Q: The target is a restriction endonuclease from Phyllobacteriaceae, possibly a single domain of it: MCIQTLRRAAALKQNFCCWYCDFQMWERNCEEFARKHNISVGEAKRFQCTAEHLIARRDGGTDIASNIVAACLFCNRTRHRMPSALTHKRYRHRVSRAIRKKKWHPSSIHAALGGVCR

The starting minibinder is: QYSEKELLDIIDVLIDMLEDENVGISPEEVANKTGFGPITKKELKKEVKKFKGDPKKLKKIVKDYLELLK

Predicted starting complex, target first:
Amino acid sequence: MCIQTLRRAAALKQNFCCWYCDFQMWERNCEEFARKHNISVGEAKRFQCTAEHLIARRDGGTDIASNIVAACLFCNRTRHRMPSALTHKRYRHRVSRAIRKKKWHPSSIHAALGGVCR
Amino acid sequence: QYSEKELLDIIDVLIDMLEDENVGISPEEVANKTGFGPITKKELKKEVKKFKGDPKKLKKIVKDYLELLK
Repeated sequence: MCIQTLRRAAALKQNFCCWYCDFQMWERNCEEFARKHNISVGEAKRFQCTAEHLIARRDGGTDIASNIVAACLFCNRTRHRMPSALTHKRYRHRVSRAIRKKKWHPSSIHAALGGVCR
Repeated sequence: QYSEKELLDIIDVLIDMLEDENVGISPEEVANKTGFGPITKKELKKEVKKFKGDPKKLKKIVKDYLELLK
């Protein structure tokens, strides 16, 4: 199964809200997303919809529906830069706490996009 | 906008998602609830492909299967 199809199905199931930060994502038109939310194109690039492996490939994770969620580029990239891999559950809790404190994204982004996804 | 091929591929994945242990709706049950009768997974995927050329029907199938995932 194509990873892009798995990402699309996951994003549709999630109403295009990021699995980790619950902010809206875009698939095909970054400039349109930037205009819609009144943010810069550079800021909008954070919210590109990506395929996130819950169990990373290096840890034996495969391209199946149960292992693929849709996550924004920022959340996906930040998780996988960490020197020790947080499990997807621990990482989600960390992001959730930071979102509640409005410290995960820049304050302008929290003001512009906060609360759009439930 | 998704192409016809993209819609068919999405439906295949949604059938697998519905069968997954967290949701646990068999393809036979999905088919029965969505008007195909209690046919097998292989038969359901074949029946869906018969709607090539009918993008409105394919989009409705996607919507119905997403509702079942809720």

A: All structures and binding effects here are computed predictions; none is measured.

Q: The binder's Y2 rests against the target's R8, L12 and E27 and hydrogen-bonds to E27. Is Y2N bad news for predicted binding?

A: Yes, predicted binding suffers badly, and no reliable complex emerges. Asparagine is probably too short to cover that surface or reach the target's E27. The starting design stays.

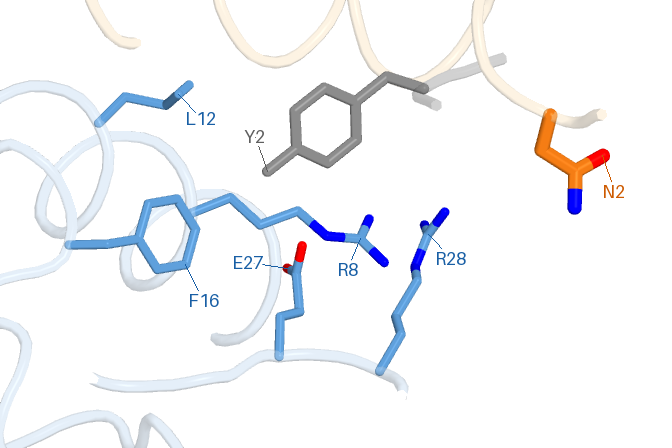
Y2N overlaid on the earlier pose near target R8, L12 and E27, with the old side chain gray, the new one orange and target residues blue. Dashes in these pictures mark polar contacts in a single prediction; the text follows the consensus of the predictions, so the two can differ.

Q: The binder's D12 grazes target M1, and its terminal K70 has no stable contact. What is the predicted consequence of D12S/K70R?

A: Enhanced binding, making this the best design so far. S12 still only grazes M1, but R70 hydrogen-bonds to the target's N15 and L12 backbone. Arginine's several hydrogen-bond donors plausibly explain the gain, though the two mutations are not separated.

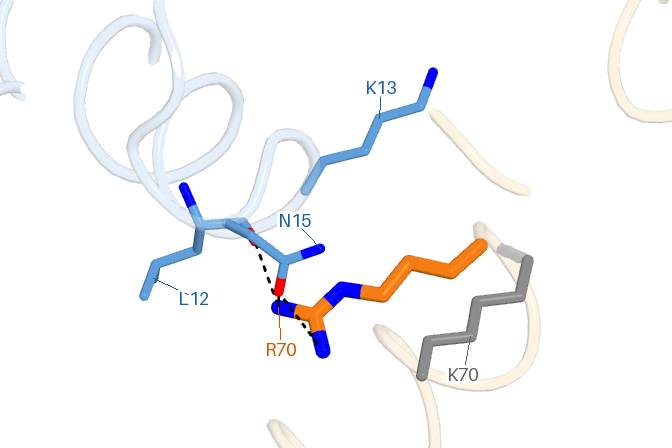
K70R beside target L12, K13 and N15.

Q: I10, in the binder's first helix, lies against target R8 and L12. Does I10F make the binder less effective in the predictions?

A: Yes, far less effective, with no dependable pose. A rigid aromatic ring may not fit the space that isoleucine fills.

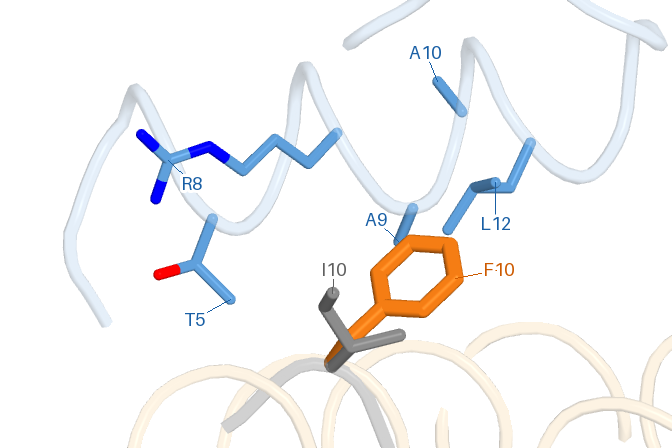
I10F overlaid on the earlier pose near target R8, A9 and L12.

Q: Binder S12 and L14 brush target M1 and A9 respectively, while R70 bonds to target L12 and N15. Claim: S12A/L14M/R70M and the best design so far are predicted to bind about equally. True or false?

A: False; predicted binding is much worse. A12 still brushes M1 and M14 gains contact with target L12, but M70 only skims target K13. Methionine cannot replace arginine's hydrogen bonds, a likely cost, though the other mutations may contribute.

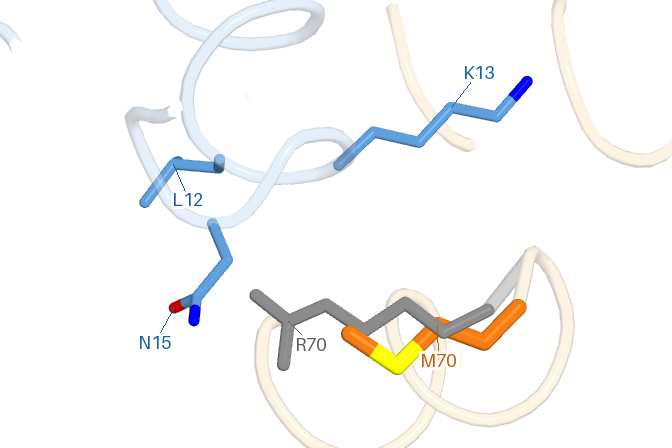
R70M beside target L12, K13 and N15.

Q: Binder D20 grazes target S66, K59 has no stable contact, and R70 makes those same bonds. True or false: with D20Q/K59E/R70K, predicted binding falls below the best design so far.

A: True, it is predicted to bind less well. Q20 just brushes target A65 and S66, and neither E59 nor K70 holds a contact. This suggests that positive charge alone is insufficient at position 70, although three residues change together.

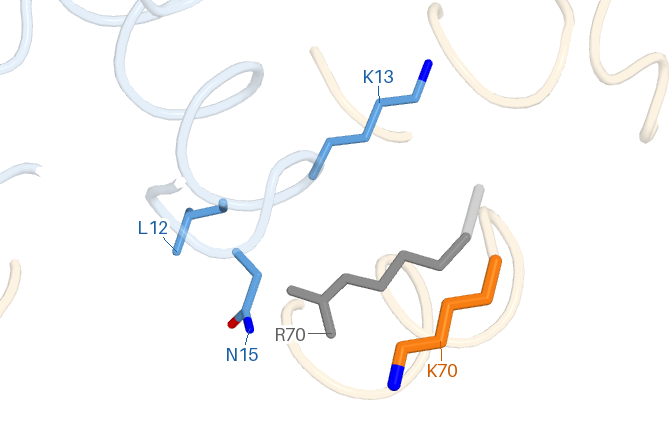
R70K beside target L12, K13 and N15.

Q: In the best design so far, Y2 touches target R8, L12, E27 and R28 and hydrogen-bonds to E27. Which way does Y2W move predicted binding?

A: Sharply downward. W2 retains only target L12, and a new contact between binder I10 and target A9 does not compensate. The site seems to need tyrosine's particular shape and hydroxyl more than a large ring.

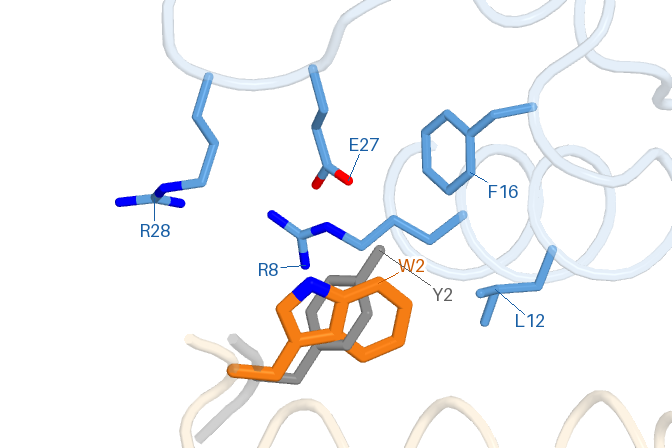
Y2W near target R8, L12, E27 and R28.

Q: Binder Q1 bonds through its backbone to target R28, L69 leans on target K13, and R70 bonds to target L12 and N15. Does Q1G/L69R/R70A spell trouble for predicted binding?

A: Yes, it drops steeply, and no trustworthy pose is found. Alanine removes the side-chain bonds, arginine puts positive charge beside the target's K13, and glycine may loosen the binder's N-terminus. Any of these could matter.

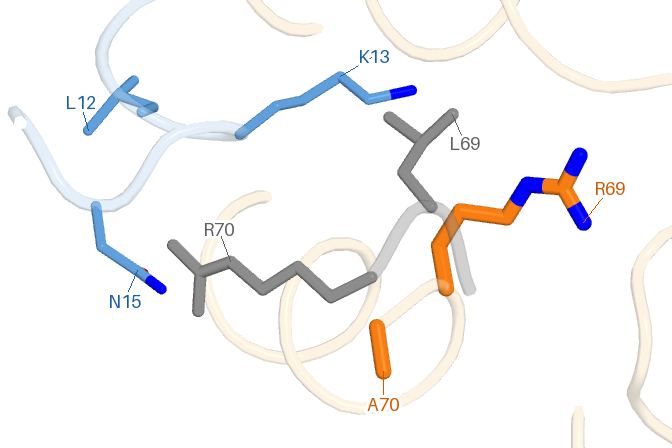
L69R and R70A near target L12, K13 and N15.

Q: Y2P/L66Q/R70W changes the binder's tyrosine at target E27, its arginine at target N15, and L66, which sits against target L12 and K13 from the fourth helix. How would you summarise the predicted effect?

A: Greatly reduced binding, without a reliable complex. Proline lacks the ring and hydroxyl, glutamine makes a hydrophobic contact polar, and tryptophan is unlikely to reproduce arginine's bonds. Their shares of the loss are unknown.

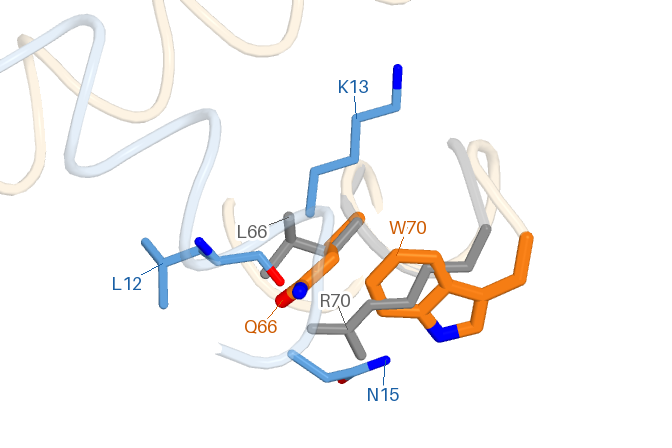
L66Q and R70W overlaid on the earlier pose near target L12, K13 and N15.

Q: Binder S12 skims target M1, and L66 contacts target L12 and K13. Does S12I/L66W leave the binder less effective in the model?

A: Yes, much less, and its placement becomes uncertain. Tryptophan may crowd a spot suited to leucine, but a cost from S12I cannot be excluded.

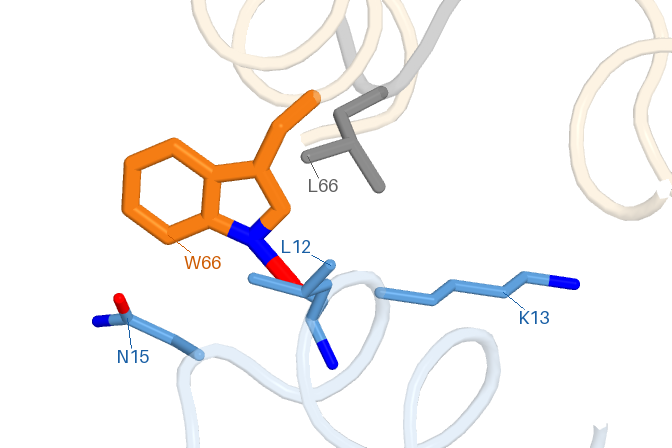
L66W beside target L12, K13 and N15.

Q: Y2F/V13R/R70K alters the binder's hydrogen bonds to target E27, L12 and N15, along with V13, which nestles against target M1, L6 and A9. Is it true that predicted binding stays about equal?

A: No, it is predicted to be far worse, with no convincing pose. Phenylalanine lacks the hydroxyl, lysine has already shown no stable contact at 70, and R13 brings a long, charged side chain to a nonpolar patch. This variant cannot tell us what the hydroxyl alone is worth.

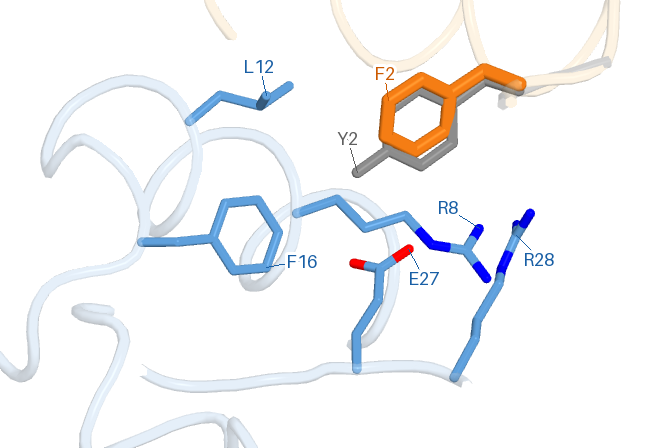
Y2F overlaid on the earlier pose near target R8, L12, E27 and R28.

Q: E67, in the binder's fourth helix, has no lasting target contact. True or false: with E67D, predicted binding no longer matches up to the best design so far.

A: False; it is predicted to bind better, and becomes the best design so far. D67 has no lasting contact either, so the contacts do not explain the gain.

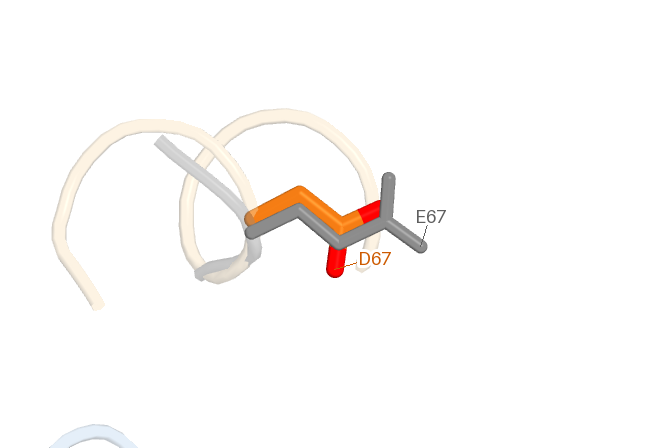
E67D, with no target residue close enough to draw.

Q: Binder Q1 has its backbone bond to target R28, while I25 in a loop and F51 in the third helix have no stable target contacts. In which direction does Q1S/I25V/F51H shift predicted binding?

A: Strongly downward. S1 keeps the bond, and V25 and H51 remain off the interface. Elsewhere, binder M17 loses contact with target A10, and L69 with target K13. The mutations may disturb the binder's own packing and shift its helices.

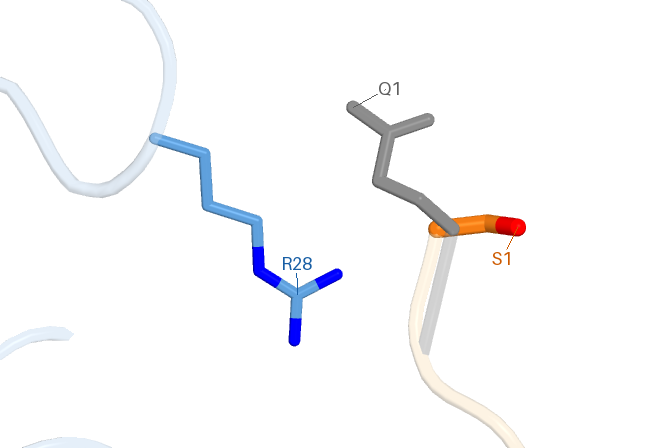
Q1S beside target R28.

Q: Binder V13 now touches target M1, T5, L6 and A9, and L69 touches target K13. Is V13I/L69K bad news for predicted binding?

A: Yes, it suffers heavily, and the model finds no reliable pose. Isoleucine's extra carbon may overfill a snug site, or K69 may repel the target's K13; the two effects are not separated.

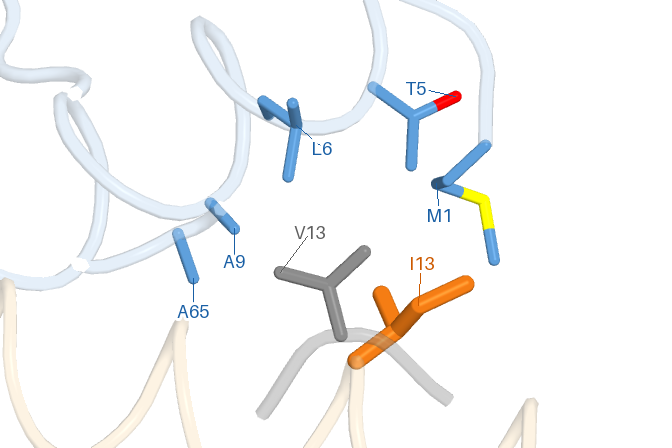
V13I overlaid on the earlier pose near target M1, T5, L6 and A9.

Q: Binder I10 still lies against target R8 and L12. What is the predicted consequence of I10M?

A: Greatly reduced binding. M10 touches the same residues, but binder M17, two helical turns along, loses target A9, A10 and A65. Together with I10F, this suggests that isoleucine's compact, branched shape helps seat the whole helix.

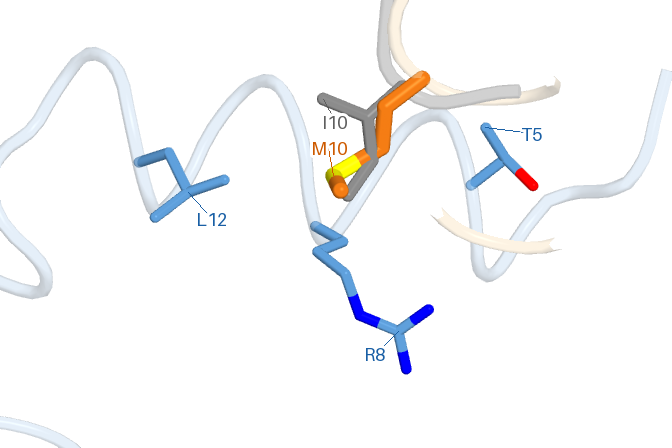
I10M near target T5, R8 and L12.

Q: Binder E21, in a loop, forms a salt bridge with target K13; V23 in that loop and V30 in the second helix have no stable target contacts. Does E21P/V23S/V30I make the binder less effective in the predictions?

A: No, more effective, and it becomes the best design so far. None of the new residues holds a target contact, so the salt bridge goes. Binder V13 also loses target T5 and M17 loses target A10, while R70 gains packing against target N15. Proline might stiffen the loop, but the contacts offer no clear explanation and no single mutation can take the credit.

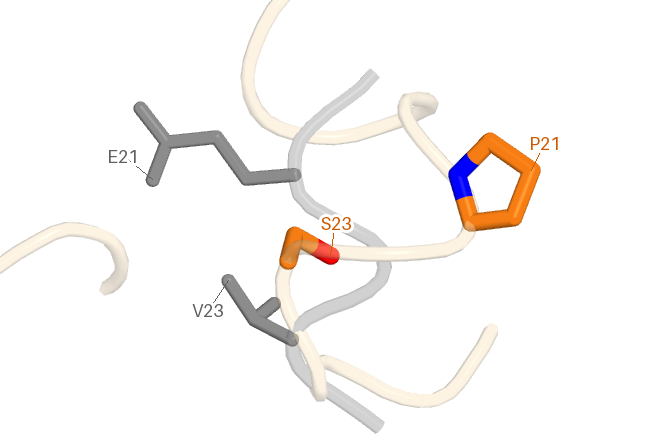
E21P and V23S, with the old binder overlaid on the new pose and no target residue close enough to draw.

Q: Binder Y2 still spans target R8, L12, E27 and R28, and D20 grazes target S66. Claim: Y2K/D20N and the best design so far are predicted to bind about equally. True or false?

A: False; predicted binding is far worse, with no dependable complex. Lysine might pair with the target's E27, but it lacks the ring and brings positive charge near the target's R8 and R28. D20N could also contribute.

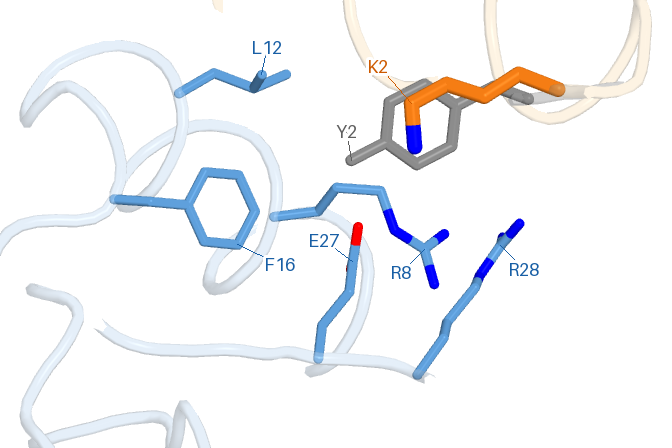
Y2K overlaid on the earlier pose near target R8, E27 and R28.

Q: Y2W/E6W/M17W replaces that tyrosine, the binder's E6, which forms salt bridges with target R8 and R28, and its M17, which rests on target A9 and A65. True or false: predicted binding falls short of the best design so far.

A: True, by a wide margin, and no credible pose remains. Y2W is already costly alone; W6 also removes the charge pairing, and W17 may be too bulky.

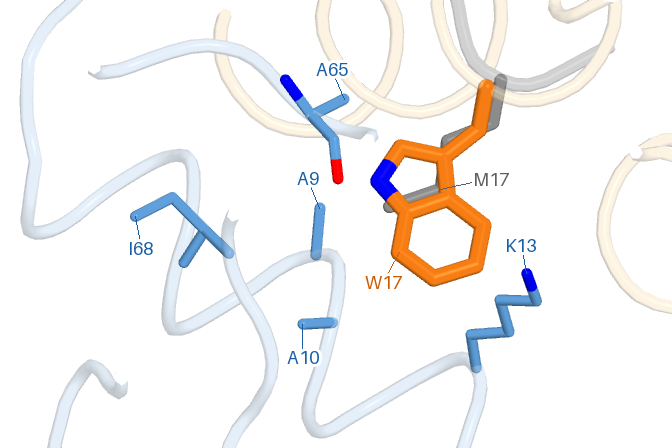
M17W overlaid on the earlier pose near target A9, A10 and A65.

Q: Which design is best overall?

A: The one carrying D12S/E21P/V23S/V30I/E67D/K70R, with a confidently modelled interface and far better predicted binding than the start: QYSEKELLDIISVLIDMLEDPNSGISPEEIANKTGFGPITKKELKKEVKKFKGDPKKLKKIVKDYLDLLR

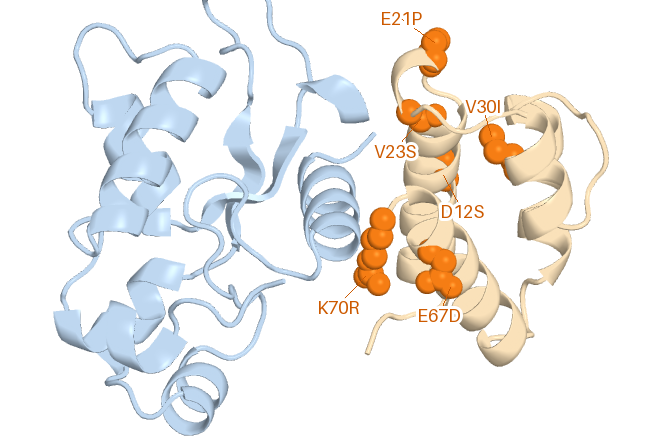
The final complex, with the target pale blue, the binder pale orange and side chains that differ from the start as orange spheres.

Q: What does this target want from a binder?

A: The predictions favor closely fitted hydrophobic residues along the target helix bearing A9 and L12, with polar anchors at both ends of the binder chain. At the N-terminus, they favor tyrosine at 2, covering target L12 and bonding to E27, and glutamate at 6, pairing with target R8 and R28. Position 1 contributes through its backbone. At the C-terminus, they favor arginine at 70, bonding to target N15 and the L12 backbone.

Between these, the favored binder residues are I10 against target R8 and L12, V13 against M1, L6 and A9, M17 against A9 and A65, L66 against L12 and K13, and L69 against K13. The evidence is firmest for Y2 and I10, where single mutations sharply weaken predicted binding; the rest comes from contacts and combined mutations.

The predictions discourage extra bulk at these hydrophobic positions, positive charge at 13 or 69, and replacing either Y2 or R70. Positions away from the interface deserve attention too, since even a change as small as E67D can improve predicted binding.